The target was a fungal cytoplasmic protein with this sequence: MSTTNLANPITSATLTIRLIKSFEFRTTKNLILKGIDLTNTTVEDLVNICKQEITTQSRFKPFRTVDLNCIKLYTQAHGHKTTNLIINVDNHHWIIDNWSQKLSDIEIDENETELSLFNRDLYDQFIQNPEIKWE

The starting antibody Fv, numbered sequentially along each chain, was: VH: QVQLVQSGAEVKKPGASVKVSCKASGYTFPTPKINWVRQAPGQGLEWMGDIYFGMDEIQYDKKFQGRVTMTRDTSISTAYMELSRLRSDDTAVYYCARSKFEFDSGPYIDVWGQGTTVTVSS VL: DIQMTQSPSFLSASVGDRVTITCRASQGIDNYLAWYQQKPEKAPKRLIYADSILASGVPSRFSGSGSGTEFTLTISSLQPEDFATYYCQQYDDYPRTFGQGTKLEIK

In silico complex, binder last:
Amino acid sequence: MSTTNLANPITSATLTIRLIKSFEFRTTKNLILKGIDLTNTTVEDLVNICKQEITTQSRFKPFRTVDLNCIKLYTQAHGHKTTNLIINVDNHHWIIDNWSQKLSDIEIDENETELSLFNRDLYDQFIQNPEIKWE
Amino acid sequence: QVQLVQSGAEVKKPGASVKVSCKASGYTFPTPKINWVRQAPGQGLEWMGDIYFGMDEIQYDKKFQGRVTMTRDTSISTAYMELSRLRSDDTAVYYCARSKFEFDSGPYIDVWGQGTTVTVSS
Amino acid sequence: DIQMTQSPSFLSASVGDRVTITCRASQGIDNYLAWYQQKPEKAPKRLIYADSILASGVPSRFSGSGSGTEFTLTISSLQPEDFATYYCQQYDDYPRTFGQGTKLEIK
């Protein structure tokens, strides 16, 4: 049950944002955002909301020290699951470069769409050798 | 030039409910939050909760949970706070206040409404 | 909940004096602290945010400093219009909490 409908319209949708501090150590936490108007919220707006939530709750304090400067689609509601539990390494074109776009204009138009928010340099290092290190 | 204009004073009996409105002028979508803060006569400021204008994220102080409801209507740029089962110690001035988010500075309050006096008398 | 404790609760000072008000948090709040000024029968007015950044239009005689759990508001040369109640407020975590206030009187 992940499509938009009269109860969960595109104008009041739920998104999951996977915050990634570290790929190497799997330091991640999910941020659930509800009631978002996907037709009137830009990517920049979404990132700013995420950053605001990181600064307003103590459970996100560890994520205040990483420069979260890159956002990428993790999976769509009906999409194929990736083999990497942290981030989708199979679809690098899912990095979103133009943040002035409305979410619905770039195929973020379904409830429970999952996105990853992370540091680009750390991502670029990770995709060269995408292994989860044992701790 | 963001302004917050609140509804007028209210006199209520114990057990009743009150709903205070807070109309925002200027652009406030979608990232600002509206805080509700009250001040009993001769007392300090007491945070009650906040709500986003642009999404369904609400936080209540636990002392008001179960009695307070915060809503908004984005089509008229108005936030609402409703407090039910009023008691005499709910007599206070109720403020709405906008939080502005800035990177590295966090979400500080930058604009206050003029306040709404609610008097609860038996 | 993060408790904010101000001292003093009441302060009497003369025009021209240097005044310091202290705010203590019950746990570390980084620099997520604001100061407000409230005059009688008026809404609070922002003075300082992020512990030390002056809000637009606030006179330079006001300054904030501190870190972690201890914060101060300083008025370097008190003016008659500074007679008011001052509140600190943390915004590091929910619920947001205010100090109990410091009433500053002239004399």

All structures and outcomes described here are computational predictions, and none has been tested in the laboratory.

## Design 1: heavy position 57

Heavy p.Glu57Asn, in CDR-H2, was predicted to bind far better than the starting design. The glutamate had made no stable contact, whereas asparagine hydrogen-bonded to the backbone of target Ile32 and Lys34. An amide can both donate and accept hydrogen bonds, which probably suited this strand. Heavy Tyr52 also gained packing against target Ile49, and heavy Pro107 against target Thr55. This design became the template, the base for further edits.

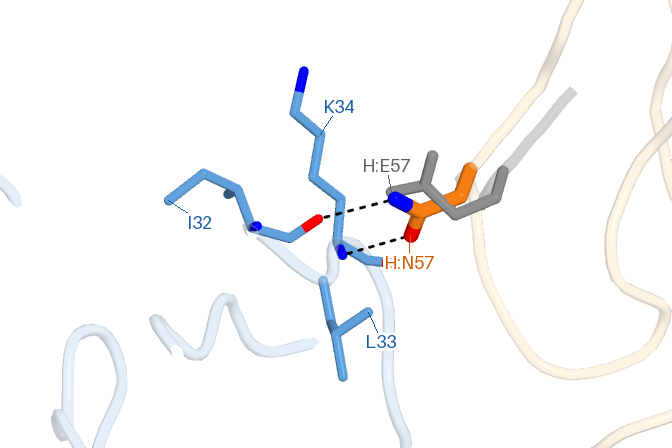
Heavy p.Glu57Asn is shown with the old side chain in gray, the new one in orange, and target Ile32, Leu33 and Lys34 in blue. Each close-up shows one of several predicted models, with close polar atoms joined by dashes; the text counts only contacts that most of the models share.

## Design 2: heavy position 52 and light position 96

Heavy p.Tyr52Phe with light p.Arg96Gln was computed to be highly unfavorable. In the template, the tyrosine lay against target Ile49, Gln52 and Glu53 and hydrogen-bonded to Glu53, while the arginine bonded to the backbone of target Thr56. The variant could not be placed reliably on the target. Losing either polar group may have mattered, but their effects could not be separated.

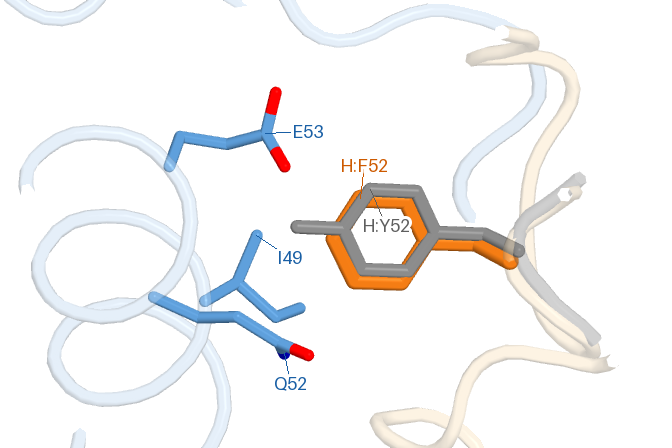
Heavy p.Tyr52Phe is shown with target Ile49, Gln52 and Glu53.

## Design 3: heavy position 56

Predicted binding was greatly reduced by heavy p.Asp56Arg. Arginine kept the aspartate's backbone-to-backbone hydrogen bond with target Lys34 and its packing against Lys34 and Gly35, and added a bond to target Ser12. However, neighboring heavy Met55 lost contact with target Leu33. That loss, or a positive charge beside target Lys34, may have outweighed the new bond.

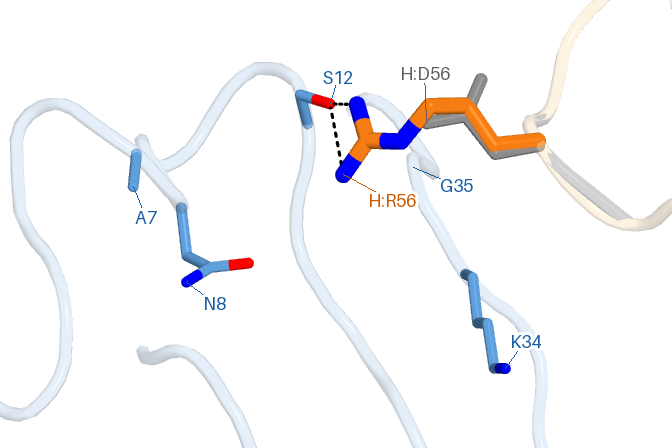
Heavy p.Asp56Arg is shown with target residues including Ser12, Lys34 and Gly35.

## Design 4: heavy position 57

Heavy p.Asn57Asp was predicted to bind far worse than the template, and no dependable binding geometry emerged. Aspartate matches asparagine in size but is charged and lacks its hydrogen-bond donor. The bonds to target Ile32 and Lys34 therefore seemed to need the amide, beyond simply a side chain shorter than glutamate.

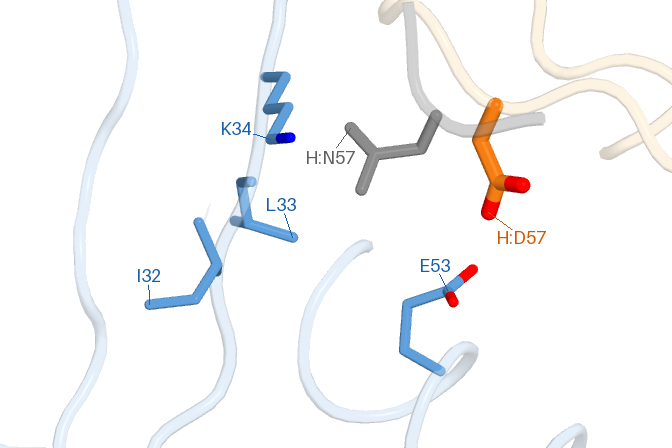
Heavy p.Asn57Asp is shown with target Ile32, Leu33, Lys34 and Glu53.

## Design 5: heavy position 107

Heavy p.Pro107Ala, in CDR-H3, was expected to enhance affinity. Proline had rested against target Thr55 and Thr56, while alanine met Gln52, about a turn earlier on the same helix. Removing the ring may have let the loop settle more comfortably there. The edit joined heavy Asn57 in the template.

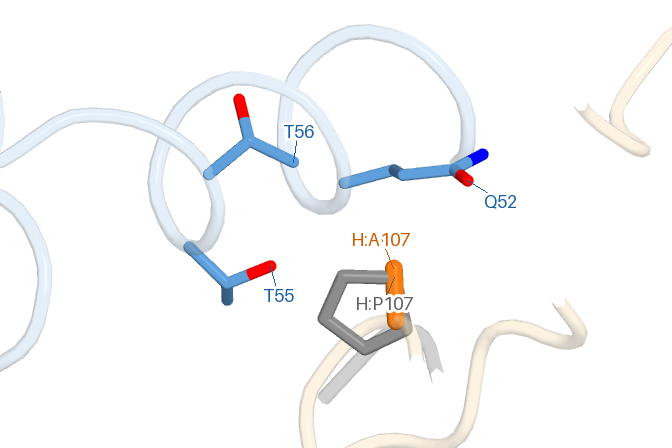
Heavy p.Pro107Ala is shown with target Gln52, Thr55 and Thr56.

## Design 6: heavy positions 32 and 103

With heavy p.Pro32Ala and heavy p.Phe103Pro together, predicted binding improved. Neither position held a stable target contact before or after. Elsewhere, heavy Thr31 gained packing against target Asn48, and heavy Tyr52 a hydrogen bond to target Gln52. Light Gly28 lost its backbone bond to target Lys61, and light Asp30 its salt bridge to target Arg64. The benefit plausibly came from loop shape, though neither edit could be credited alone. Both entered the template.

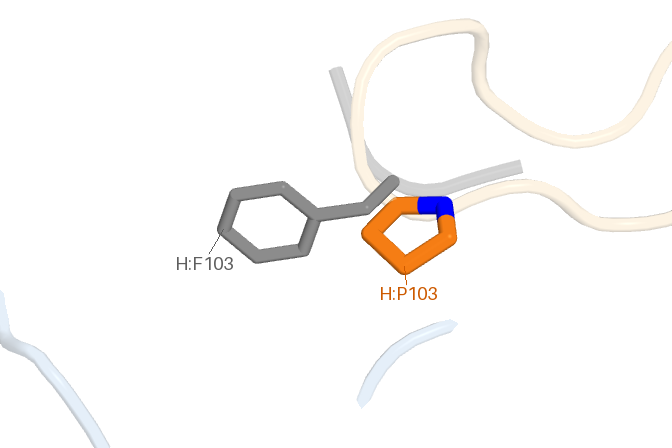
Heavy p.Phe103Pro is shown with no target residue near enough to draw.

## Design 7: heavy position 56

Heavy p.Asp56Thr was far inferior to the template by the score. The backbone bond to target Lys34 disappeared, and threonine only grazed target Lys34 through Asp37 and Thr41. Heavy Arg72, in the framework, also lost its bond to the backbone of target Gly35. A side chain branched so close to the main chain may have disturbed a loop conformation that aspartate supported.

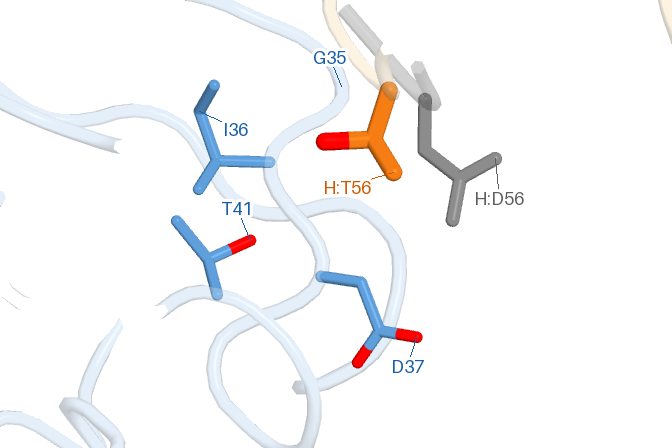
Heavy p.Asp56Thr is shown with target Gly35, Ile36, Asp37 and Thr41, with the old binder laid onto the new pose.

## Design 8: light position 96

Light p.Arg96Leu, in CDR-L3, was expected to reduce affinity sharply. Arginine had packed against target Thr56 and hydrogen-bonded to its backbone, but the shorter, nonpolar leucine made no lasting contact. Heavy Tyr52 also lost its bond to target Gln52. New packing by heavy Thr31, Lys33 and Phe101 apparently did not compensate.

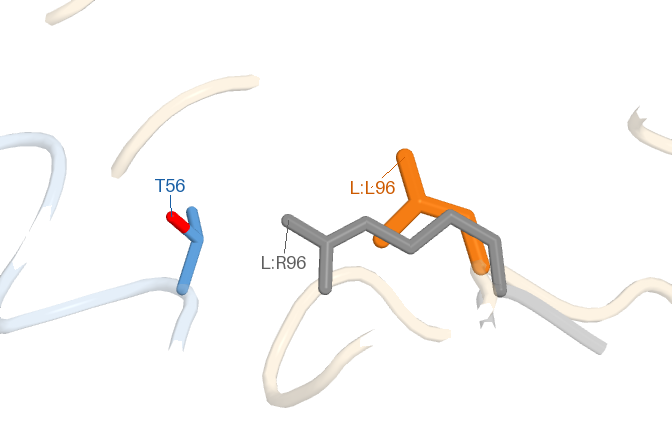
Light p.Arg96Leu is shown with target Thr56.

## Design 9: heavy position 55

Heavy p.Met55Val was computed to be strongly unfavorable. Methionine had spanned a hydrophobic patch of target Leu33, Ile36 and Ile49, whereas valine reached only Ile36, suggesting that length mattered as well as hydrophobicity. The hydrogen bonds from heavy Tyr52 to target Gln52 and from heavy Arg72 to target Gly35 were also lost.

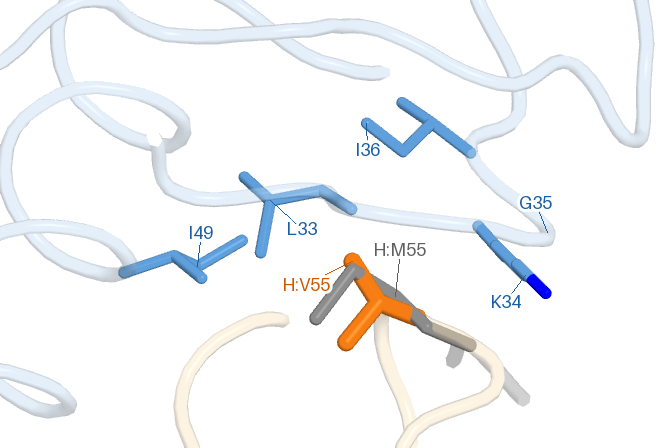
Heavy p.Met55Val is shown with target Leu33 through Ile36 and Ile49.

## Design 10: heavy position 101 and light position 96

The pairing of heavy p.Phe101Ile with light p.Arg96His was predicted to bind much worse. Phenylalanine had covered target Lys51, Gln52 and Thr55. Isoleucine met target Gln52 and Thr56 instead, and histidine did not keep the arginine's hold on Thr56. The binder shifted, making some new contacts but losing those of heavy Pro30 with target Asp45 and heavy Thr31 with target Asn48 and Ile49. Either edit could have contributed.

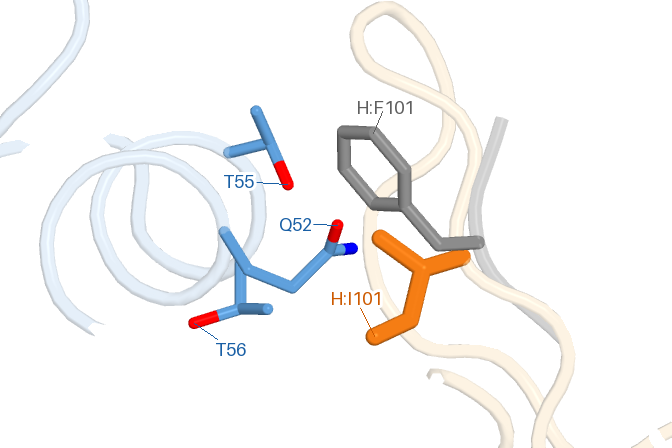
Heavy p.Phe101Ile is shown with target Gln52, Thr55 and Thr56, with the old binder laid onto the new pose.

## Design 11: light position 51

Predicted binding was essentially unchanged by light p.Asp51Ala. Neither side chain at this CDR-L2 position engaged the target consistently, which probably explained the tolerance. The template kept its aspartate.

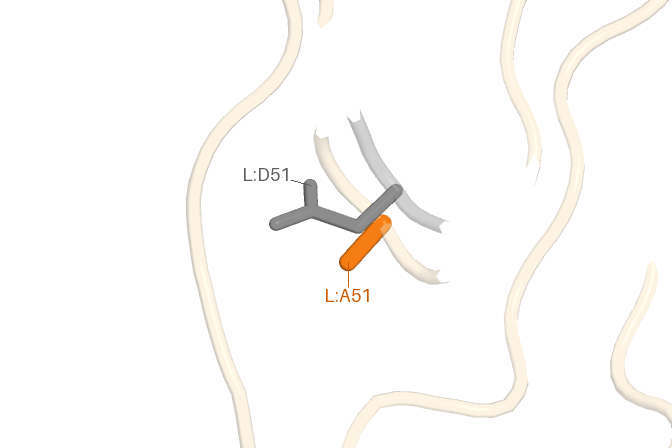
Light p.Asp51Ala is shown with no target residue near enough to draw.

## Design 12: heavy positions 56 and 57

Heavy p.Asp56Thr with heavy p.Asn57Glu was inferior to the template by the score. Both new residues hydrogen-bonded to the backbone of target Lys34, and light Asp30 regained its salt bridge to target Arg64. However, the backbone-to-backbone pairing with Lys34 was gone, as were the bond to target Ile32 and that from heavy Arg72 to target Gly35. The penalty was milder than for threonine alone, suggesting that these neighbors did not act independently.

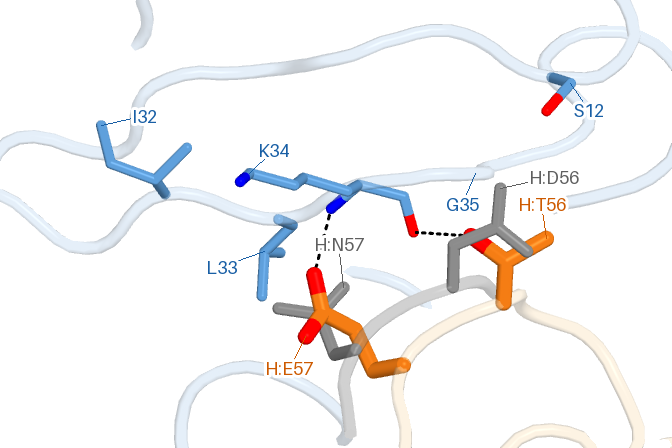
Heavy p.Asp56Thr and p.Asn57Glu are shown with target Ser12 and Ile32 through Gly35.

## Design 13: heavy position 101 and light position 96

Combining heavy p.Phe101Tyr with light p.Arg96Leu was expected to reduce affinity. Tyrosine kept target Lys51 and Gln52 but exchanged Thr55 for Asn48, and leucine again lacked the arginine's contacts with target Thr56. Light Y94's gain of a main-chain bond to Thr56 may help explain why this design fared less poorly than the leucine edit alone.

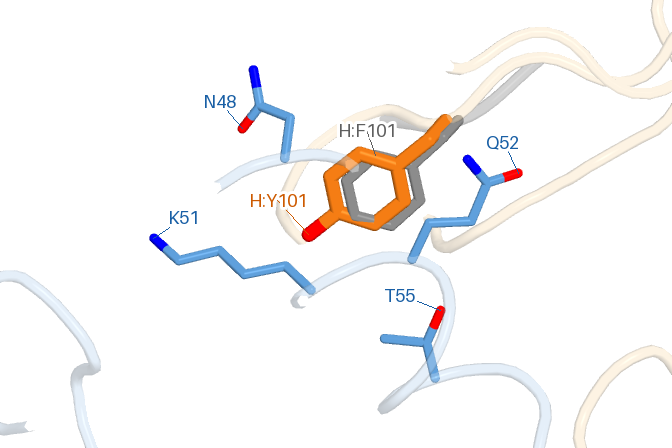
Heavy p.Phe101Tyr is shown with target Asn48, Lys51, Gln52 and Thr55.

## Design 14: heavy position 29

Heavy p.Phe29Ser was computed to be about neutral. Despite the large change in size, neither residue at this CDR-H1 position had a persistent target contact. The edit was not carried forward.

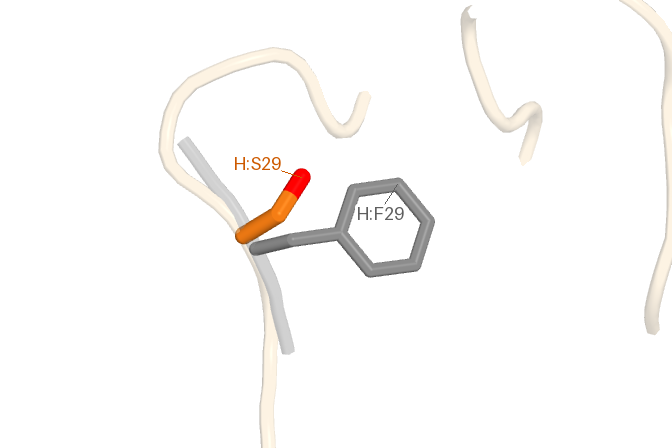
Heavy p.Phe29Ser is shown with no target residue near enough to draw.

## Design 15: heavy position 101

On its own, heavy p.Phe101Tyr was predicted to bind far worse. The ring retained target Thr55 but lost Lys51 and Gln52. The added hydroxyl may have kept it from sitting as phenylalanine did, since tyrosine also covered only part of that surface in Design 13.

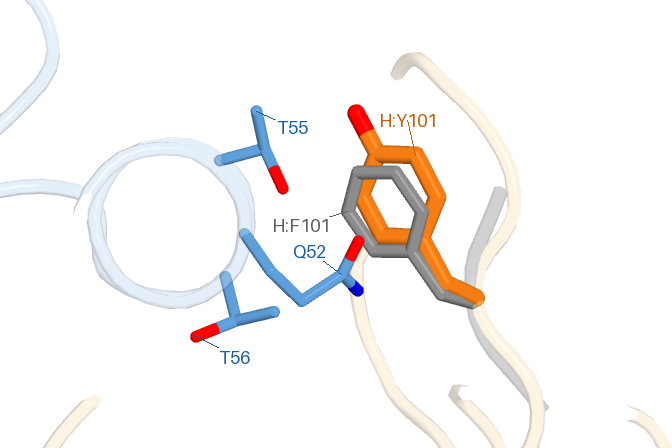
Heavy p.Phe101Tyr is shown with target Gln52, Thr55 and Thr56, with the old binder laid onto the new pose.

## Design 16: light position 32

Light p.Tyr32His left predicted binding about the same. Tyrosine had packed against target Thr55, which histidine only brushed, while heavy Asn57 gained contact with target Leu33. This CDR-L1 contact therefore appeared to matter little, and the template stayed as it was.

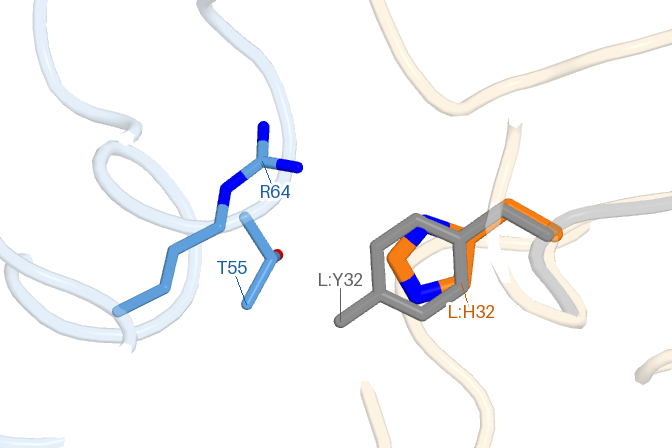
Light p.Tyr32His is shown with target Thr55 and Arg64.

## Design 17: light position 96

Light p.Arg96Thr was computed to be highly unfavorable. Like leucine and histidine, threonine lost both the packing against target Thr56 and the bond to its backbone. A short polar side chain apparently could not replace arginine's reach.

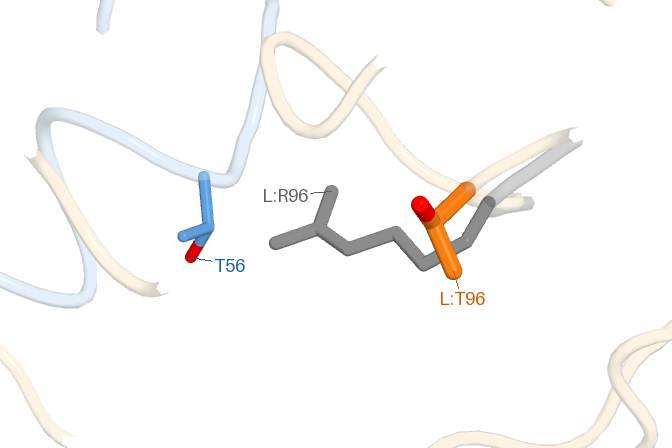
Light p.Arg96Thr is shown with target Thr56.

## The resulting design

Design 6 was the best overall and was predicted to bind far better than the start, with a confidently modelled interface. It carried heavy p.Pro32Ala, p.Glu57Asn, p.Phe103Pro and p.Pro107Ala, with the light chain unchanged.

Its sequence was: VH: QVQLVQSGAEVKKPGASVKVSCKASGYTFPTAKINWVRQAPGQGLEWMGDIYFGMDNIQYDKKFQGRVTMTRDTSISTAYMELSRLRSDDTAVYYCARSKFEPDSGAYIDVWGQGTTVTVSS VL: DIQMTQSPSFLSASVGDRVTITCRASQGIDNYLAWYQQKPEKAPKRLIYADSILASGVPSRFSGSGSGTEFTLTISSLQPEDFATYYCQQYDDYPRTFGQGTKLEIK

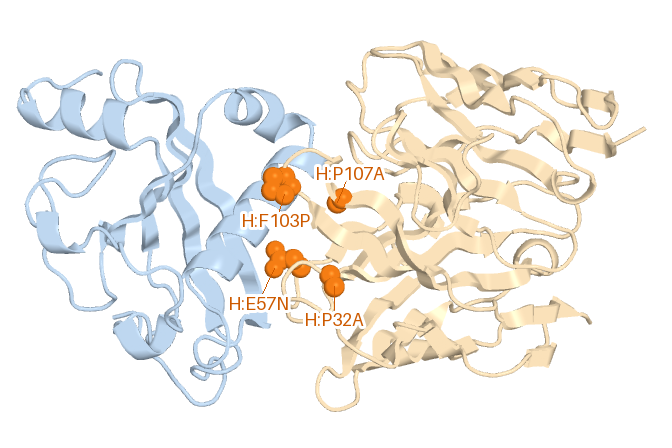
The whole final complex is shown with the target in pale blue, the binder in pale orange, and side chains that differ from the start as orange spheres.

## What the predictions favored

Along the target strand from Ile32 to Ile36, the predictions favored a long hydrophobic methionine at heavy 55, aspartate at heavy 56, and asparagine's neutral amide at heavy 57. On the target helix, they favored phenylalanine at heavy 101, a small alanine at heavy 107, and arginine at light 96 to reach the Thr56 backbone. Heavy Ala32 and Pro103 were supported only as a pair.

Heavy Tyr52 bonded to target Gln52 and Glu53 but was never edited alone. The salt bridges from heavy Lys33 to target Glu53 and from light Asp92 to target Lys61 and Arg64 went untested, as did the contacts of light Asp93 and Tyr94 with target Thr56 through Ser58. Heavy 29, light 32 and light 51 each tolerated the replacement tried.

The predictions argued against valine at heavy 55, arginine or threonine at heavy 56, acidic residues at heavy 57, tyrosine at heavy 101, and shorter substitutes for light Arg96.